Scientist: Which surface of the target does this binder cover?

Colleague: A patch on the alpha subunit of bacterial phenylalanyl-tRNA synthetase, where one face of a helix lies beside a short strand and a loop. Every structure and outcome here is a computer prediction, not a measurement.

Scientist: The target sequence is: MQETGLEAELYFLNHYKNIKTFSNGHLKDMRLFGDGYDFYIQTNKQAFLVEVKGIRDKQGALRLTQKEYDQAQAYSHDYVLVVVLNLSEKPYLLSIANPLKHLEFKVCERKQKSILEYHLIGQIK

The starting binder, a 64-residue miniprotein, is: DSLVRRFKERARDALESGSPRAVPAALEALAEALNDGELSPDERRELREMIRFLQRYARAMARQ

This is the structural model for those sequences.
Amino acid sequence: MQETGLEAELYFLNHYKNIKTFSNGHLKDMRLFGDGYDFYIQTNKQAFLVEVKGIRDKQGALRLTQKEYDQAQAYSHDYVLVVVLNLSEKPYLLSIANPLKHLEFKVCERKQKSILEYHLIGQIK
Amino acid sequence: DSLVRRFKERARDALESGSPRAVPAALEALAEALNDGELSPDERRELREMIRFLQRYARAMARQ
Repeated sequence: MQETGLEAELYFLNHYKNIKTFSNGHLKDMRLFGDGYDFYIQTNKQAFLVEVKGIRDKQGALRLTQKEYDQAQAYSHDYVLVVVLNLSEKPYLLSIANPLKHLEFKVCERKQKSILEYHLIGQIK
Repeated sequence: DSLVRRFKERARDALESGSPRAVPAALEALAEALNDGELSPDERRELREMIRFLQRYARAMARQ
């Protein structure tokens, strides 16, 4: 579970320049700052907040924490969700700028912790 | 702004450096800070979370 997230992040770090928007970007690692995204990428045109999610197969469930959802809402087109699919075999990247415009999430409450989560309706593929 | 932010930046620099000594050095500094006794409970929790992440990272890199 936690290993899948780290694997996806390592794959992204080694391959993010294959995403056209990021090809000449300067990346800062923001994973330890708890701000709702993993990486900050400055290009010559703009800066992006990037969240990376990993899925072992070619499709699967997707969740956002409250902080991730809030940042996706606040930064819209400057917030990019990157999904690393097929981690079990030959991984590939799916890049979704402004993910809340293109994906539909339902809110879910974790009673024990009074924490909200946002679950993708359907599967990302 | 604070001690925690300084350690977060140091840990980020270690992750970005690619040096095999950088993450171990950051872990050592975090361990020393936890032994200092001057940290709030929230600061201690944040430093422990950083240590946990860096240890996970180091194990993952050793497997490669």

The first mutant is A11G+E16T+R21P. The binder's Ala11 grazes target Leu32, Glu16 lies against target Asp29 and hydrogen-bonds to its backbone, and Arg21 has no stable contact. How would you categorise it?

Colleague: Strongly affinity-reducing, by prediction, with no reliable placement on the target. Threonine may be too short for the hydrogen bond, and glycine and proline can destabilise helices, but the three effects can't be separated.

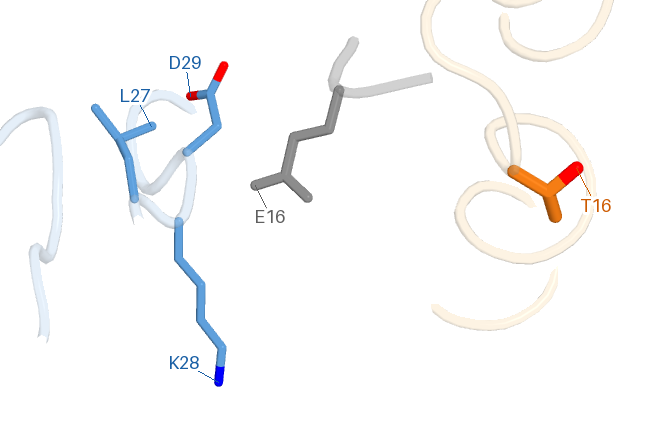
E16T overlaid on the earlier pose near target Leu27, Lys28 and Asp29, with the old side chain gray, the new one orange and target residues blue. These views use one predicted model apiece and draw its polar contacts as dashes; the description keeps to bonds found in a majority of the models.

Scientist: The binder's Leu15 rests on target Leu32. Does L15M reduce affinity?

Colleague: Yes, predicted affinity falls sharply, and no convincing pose emerges. Methionine is also hydrophobic, so the site probably depends on leucine's compact, branched shape.

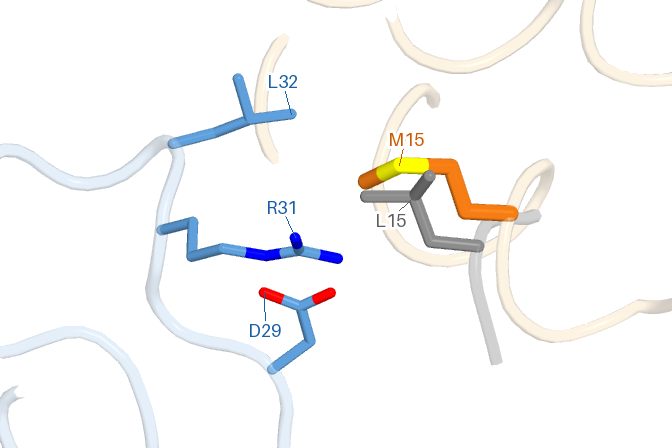
L15M beside target Asp29, Arg31 and Leu32.

Scientist: In R5H+K8R+R56Y, Lys8 starts against target Leu32 and Phe33, while Arg5 brushes target Phe33 and Arg56 brushes target Gln2 and Leu6. Would this mutant improve on the best design so far?

Colleague: No, a large predicted setback, with the docking left uncertain. Lys8 has the firmest contacts, and arginine's broader tip might fit poorly there, though either other substitution could be responsible.

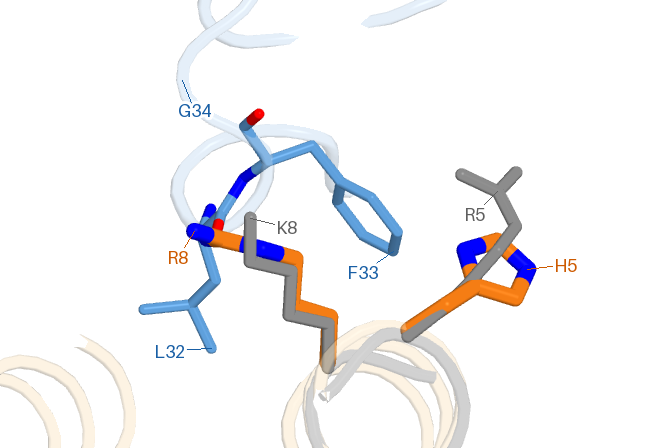
K8R and R5H overlaid on the earlier pose near target Leu32, Phe33 and Gly34.

Scientist: R12V+L15P+F53V replaces Arg12, on target Asp29 and Phe33; Leu15, on target Leu32; and Phe53, on target Arg31 and Leu32. Is it a stronger binder?

Colleague: No, it is predicted to be far weaker and has no dependable pose. Two contacting side chains shrink and proline enters a helix, any of which could undo the fit.

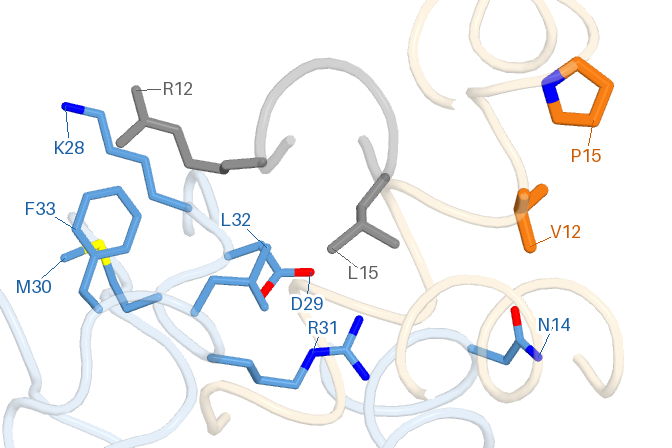
R12V and L15P overlaid on the earlier pose near target Asp29, Leu32 and Phe33.

Scientist: E16G changes only the glutamate that hydrogen-bonds to target Asp29. Upgrade or downgrade?

Colleague: A steep predicted downgrade, without a credible complex. Glycine has no side chain to reach that backbone and favors helices less, so Glu16 probably serves as an anchor.

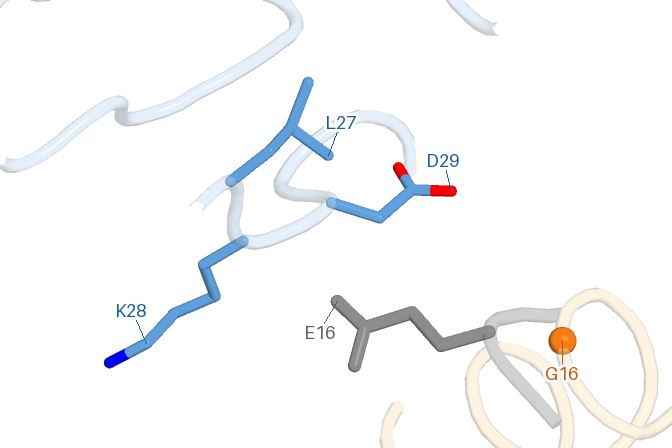
E16G near target Leu27, Lys28 and Asp29.

Scientist: The binder's Glu9 leans on target Phe33. Is the effect of E9V positive, negative or null?

Colleague: About null, as modelled. Valine keeps that contact, and the binder's Arg12 gains one with target Lys28. The ring apparently needs no charge from this position. We still keep the starting design.

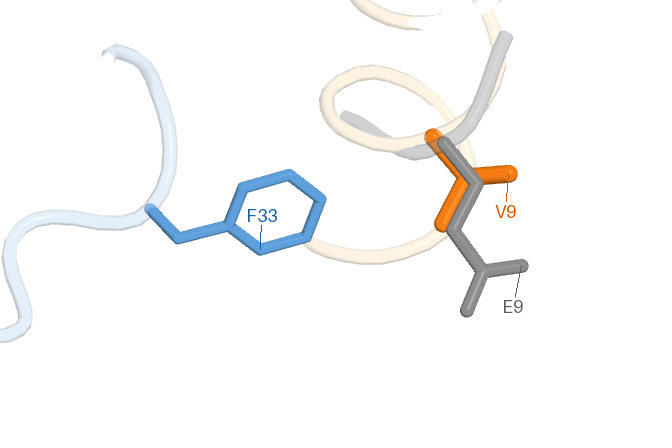
E9V beside target Phe33.

Scientist: The binder's Met61 sits against target Leu10. How would you classify M61L?

Colleague: Affinity-enhancing in the prediction, so it becomes the best design so far. Leu61 only skims Leu10, but the binder's Lys8 gains a hydrogen bond to the backbone of target Leu32, and Leu15 reaches target Asp29. The benefit may come from the whole binder seating a little differently.

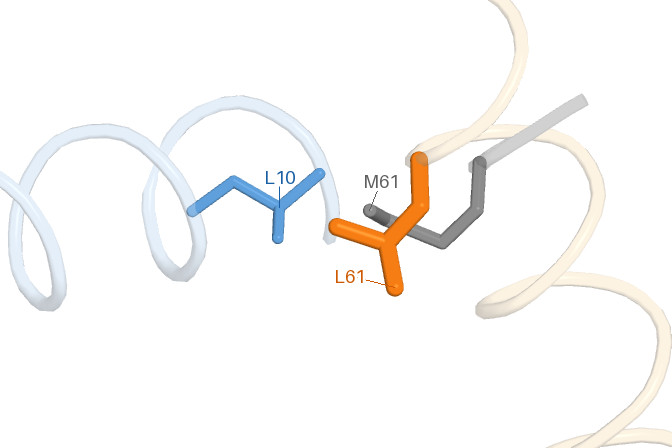
M61L beside target Leu10.

Scientist: Next door, Ala60 touches target Leu6. Does adding A60L lower affinity?

Colleague: No, predicted affinity rises greatly, and we carry it forward. Leu60 spans target Leu6, Glu7 and Leu10, probably covering hydrophobic helix surface that alanine leaves open. The binder's Arg56 gains a salt bridge with target Glu3, although Lys8 loses its hydrogen bond.

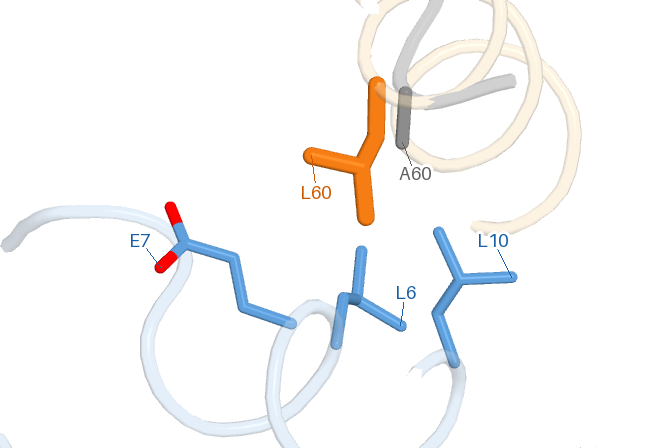
A60L beside target Leu6, Glu7 and Leu10.

Scientist: Now F53A+R56M+L61D. Phe53 contacts target Leu6, Arg31 and Leu32, Arg56 has its salt bridge and touches target Leu6, and Leu61 now rests on target Leu10. Would switching help?

Colleague: No, the model gives a major setback and no trustworthy pose. The mutant removes a ring, removes the bridging charge and puts an acid beside a target leucine. Each could plausibly hurt.

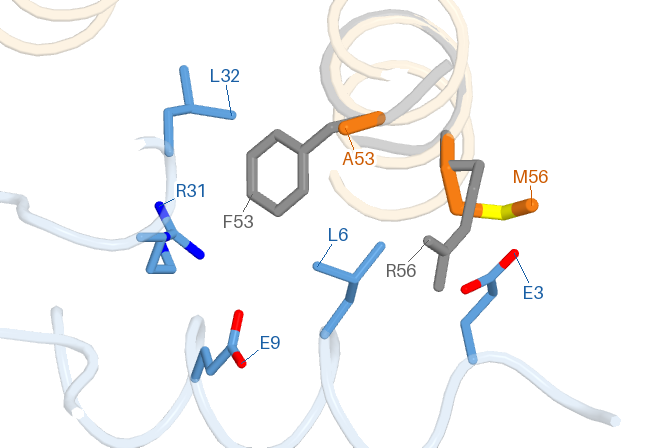
F53A and R56M overlaid on the earlier pose near target Glu3, Leu6, Arg31 and Leu32.

Scientist: The binder's Asn35, in helix 2, has no lasting target contact. Does N35R bind more strongly?

Colleague: No, it is predicted to be equivalent. Arg35 also stays clear of the target. A salt bridge appears between binder Arg63 and target Glu7, without evident benefit, and we keep asparagine.

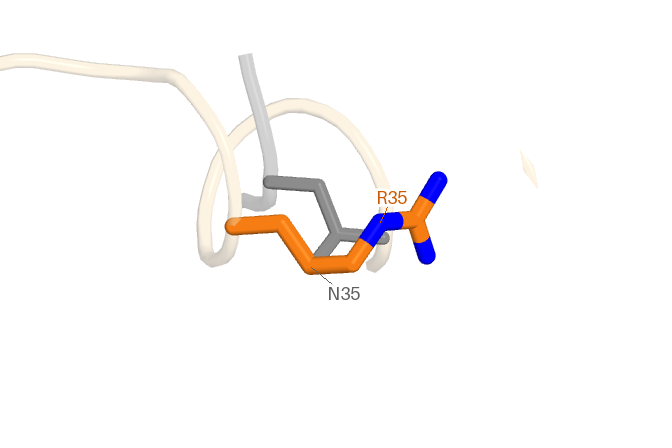
N35R, with no target residue close enough to draw.

Scientist: Pro20, in a binder loop, is also off the interface. Is P20I an upgrade or a downgrade?

Colleague: A predicted downgrade. Isoleucine makes no stable contact either, so the interface offers no explanation. Proline's rigidity may help set up the next helix.

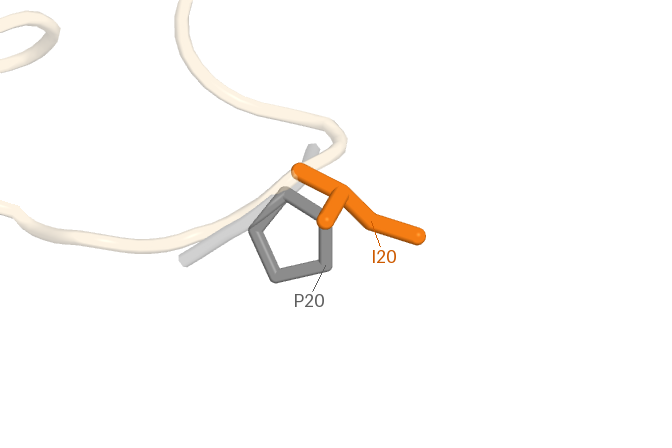
P20I, with no target residue in drawing range.

Scientist: R56I+L60F+Q64N changes Arg56, on target Glu3 and Leu6; Leu60, on target Leu6, Glu7 and Leu10; and Gln64, on target Leu10. What is the effect?

Colleague: Negative, by prediction. Phe60 keeps leucine's partners and adds target Glu3, while binder Tyr57 meets target Leu6 and binder Arg63 pairs with Glu3. But Ile56 loses the salt bridge and only brushes Leu6, and Asn64 lets go of Leu10. The losses may outweigh the gains, or the ring may fit less well.

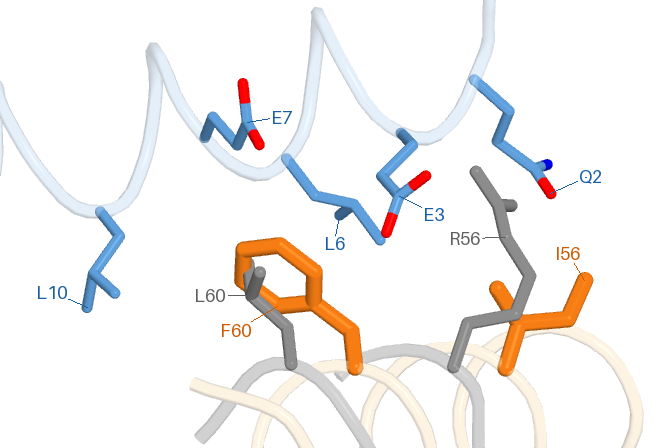
L60F and R56I near target Glu3, Leu6, Glu7 and Leu10.

Scientist: G18Q+V23M+A26V alters one loop position and two in helix 2, none in steady contact with the target. Which category?

Colleague: Predicted affinity-enhancing, and all three go into the best design so far. The new residues don't engage the target either, so contacts can't explain it. They might firm up the binder's fold, but none can be credited individually.

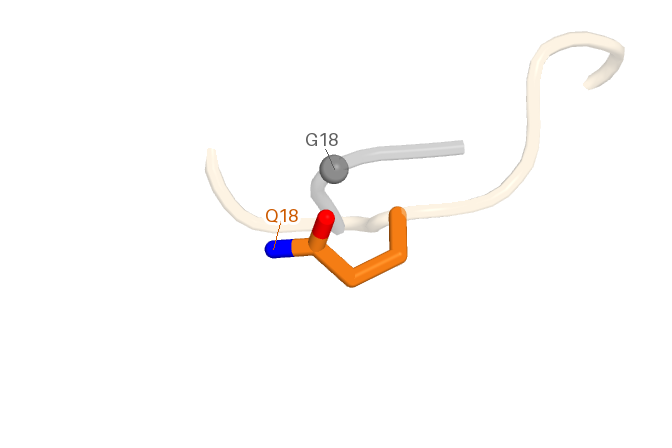
G18Q, with no target residue near enough to show.

Scientist: Consider K8F+A11S+R56H. Lys8 lies on target Leu32 and Phe33, Ala11 grazes Leu32, and Arg56 now touches just target Leu6. Does affinity drop?

Colleague: Yes, steeply in the model, which finds no firm placement. A rigid ring might crowd the target loop, serine brings polarity beside a leucine, and histidine shortens the reach at 56. Their shares are unknown.

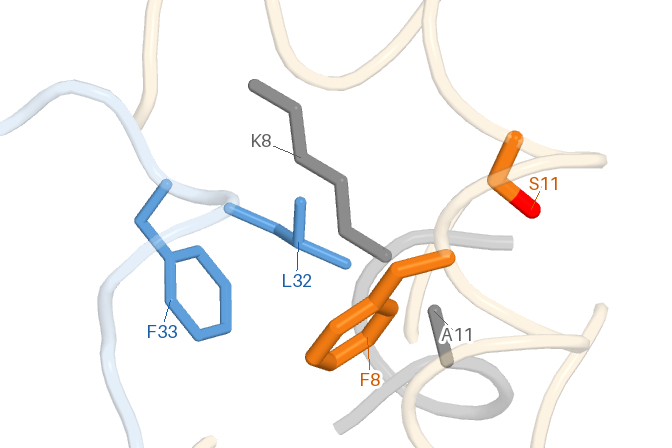
K8F and A11S near target Leu32 and Phe33.

Scientist: The binder's Tyr57 lies against target Arg31. Would adopting Y57S be an improvement?

Colleague: No, a lateral change in predicted binding, so tyrosine stays. Ser57 just brushes target Leu6. Elsewhere, binder Lys8 hydrogen-bonds to the backbone of target Leu32, Gln18 hydrogen-bonds to target Asn14, and Met50 meets Leu32. These may compensate, or the ring may contribute little.

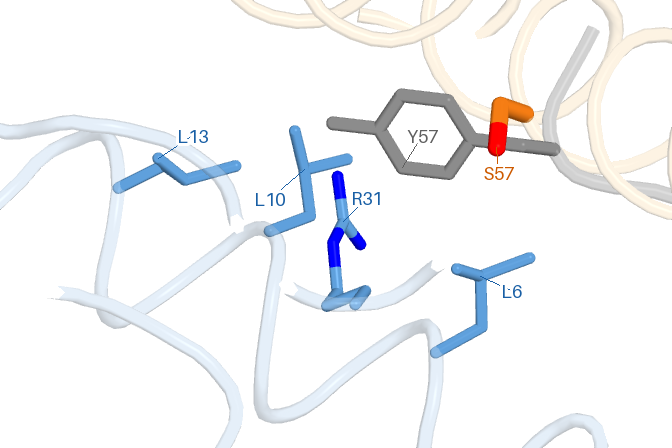
Y57S near target Leu6, Leu10, Leu13 and Arg31.

Scientist: R5K+E16K+F53H replaces Arg5, at the edge of target Phe33; Glu16, bonded to target Asp29; and Phe53, on target Leu6, Arg31 and Leu32. Is it stronger?

Colleague: No, much weaker by prediction, with an unresolved pose. Lysine cannot accept a hydrogen bond as glutamate can, and histidine is more polar than phenylalanine. This fits the loss with E16G, without isolating a cause.

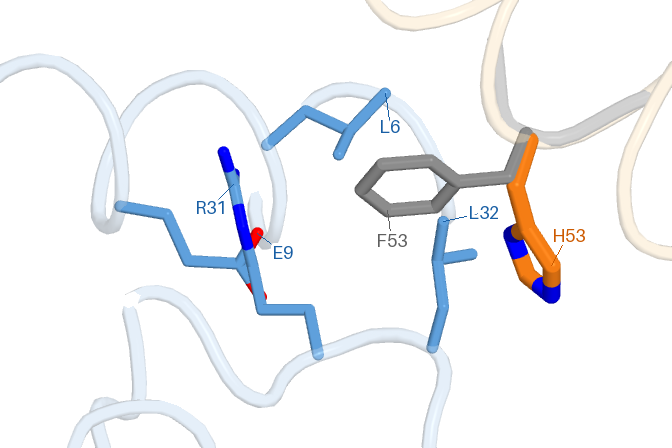
F53H overlaid on the earlier pose near target Leu6, Glu9, Arg31 and Leu32.

Scientist: The binder's Leu3 has no regular partner on the target. Is L3I a step up or down?

Colleague: Neither; it is a predicted sideways move and isn't kept. Isoleucine also stays off the interface, and such a similar side chain presumably disturbs little.

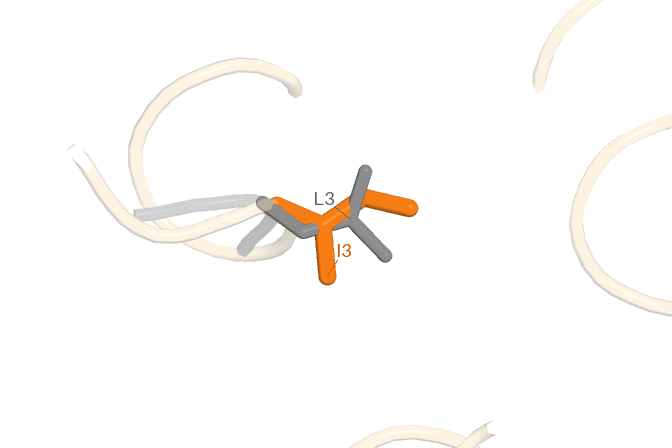
L3I, with no target residue close enough to appear.

Scientist: Glu38, in a binder loop, makes no steady target contact. Is E38P positive, negative or null?

Colleague: Null in the prediction, so glutamate remains. Pro38 doesn't engage the target, and this loop seems to accommodate its restricted backbone.

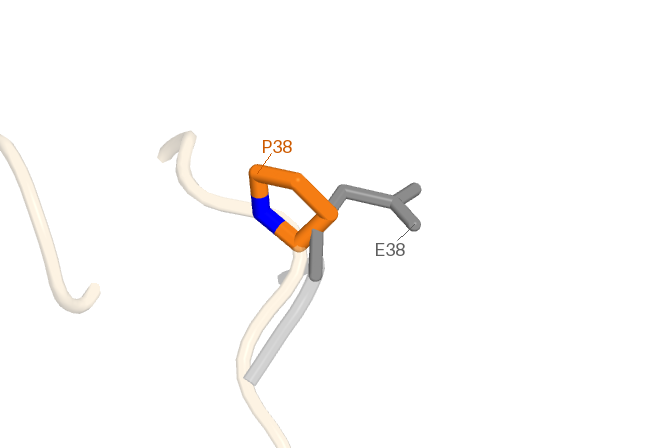
E38P, with no target residue nearby to draw.

Scientist: Which design is best overall, and what does this target want?

Colleague: The best carries G18Q+V23M+A26V+A60L+M61L. It is predicted to bind far better than the start, with a confidently modelled interface. Its sequence is: DSLVRRFKERARDALESQSPRAMPAVLEALAEALNDGELSPDERRELREMIRFLQRYARLLARQ

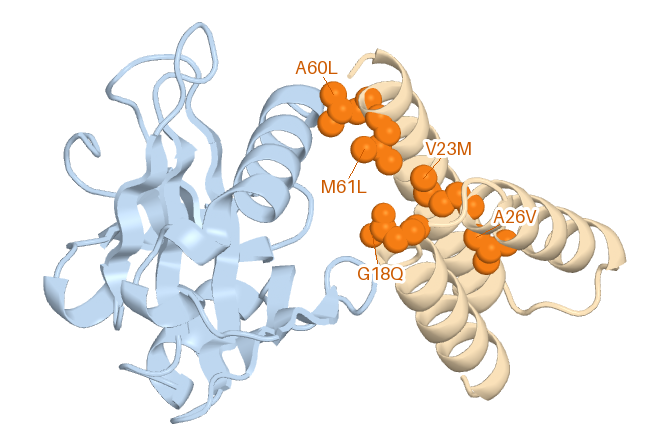
The final complex, with the target pale blue, the binder pale orange and side chains that differ from the start as orange spheres.

Colleague: The predictions favor hydrophobic cover on two neighbouring areas. On the target helix, Leu6 and Leu10 suit leucines at binder positions 60 and 61, with A60L giving the largest single gain. On the target strand and loop, they favor Leu15 against Leu32 and Glu16 reaching the backbone of Asp29.

The long side chains of binder Lys8 and Arg12 lie on target Phe33, while Phe53 links the two areas and Arg56 adds contact with target Leu6. These look worth keeping, though they are only ever changed in combination. Binder positions 9 and 57 are more forgiving, and an extra salt bridge alone needn't help.

The predictions argue against methionine at 15, glycine at 16, isoleucine in place of Pro20, and changing several central contacts at once. Positions outside the interface deserve attention too, since they can move predicted binding in either direction.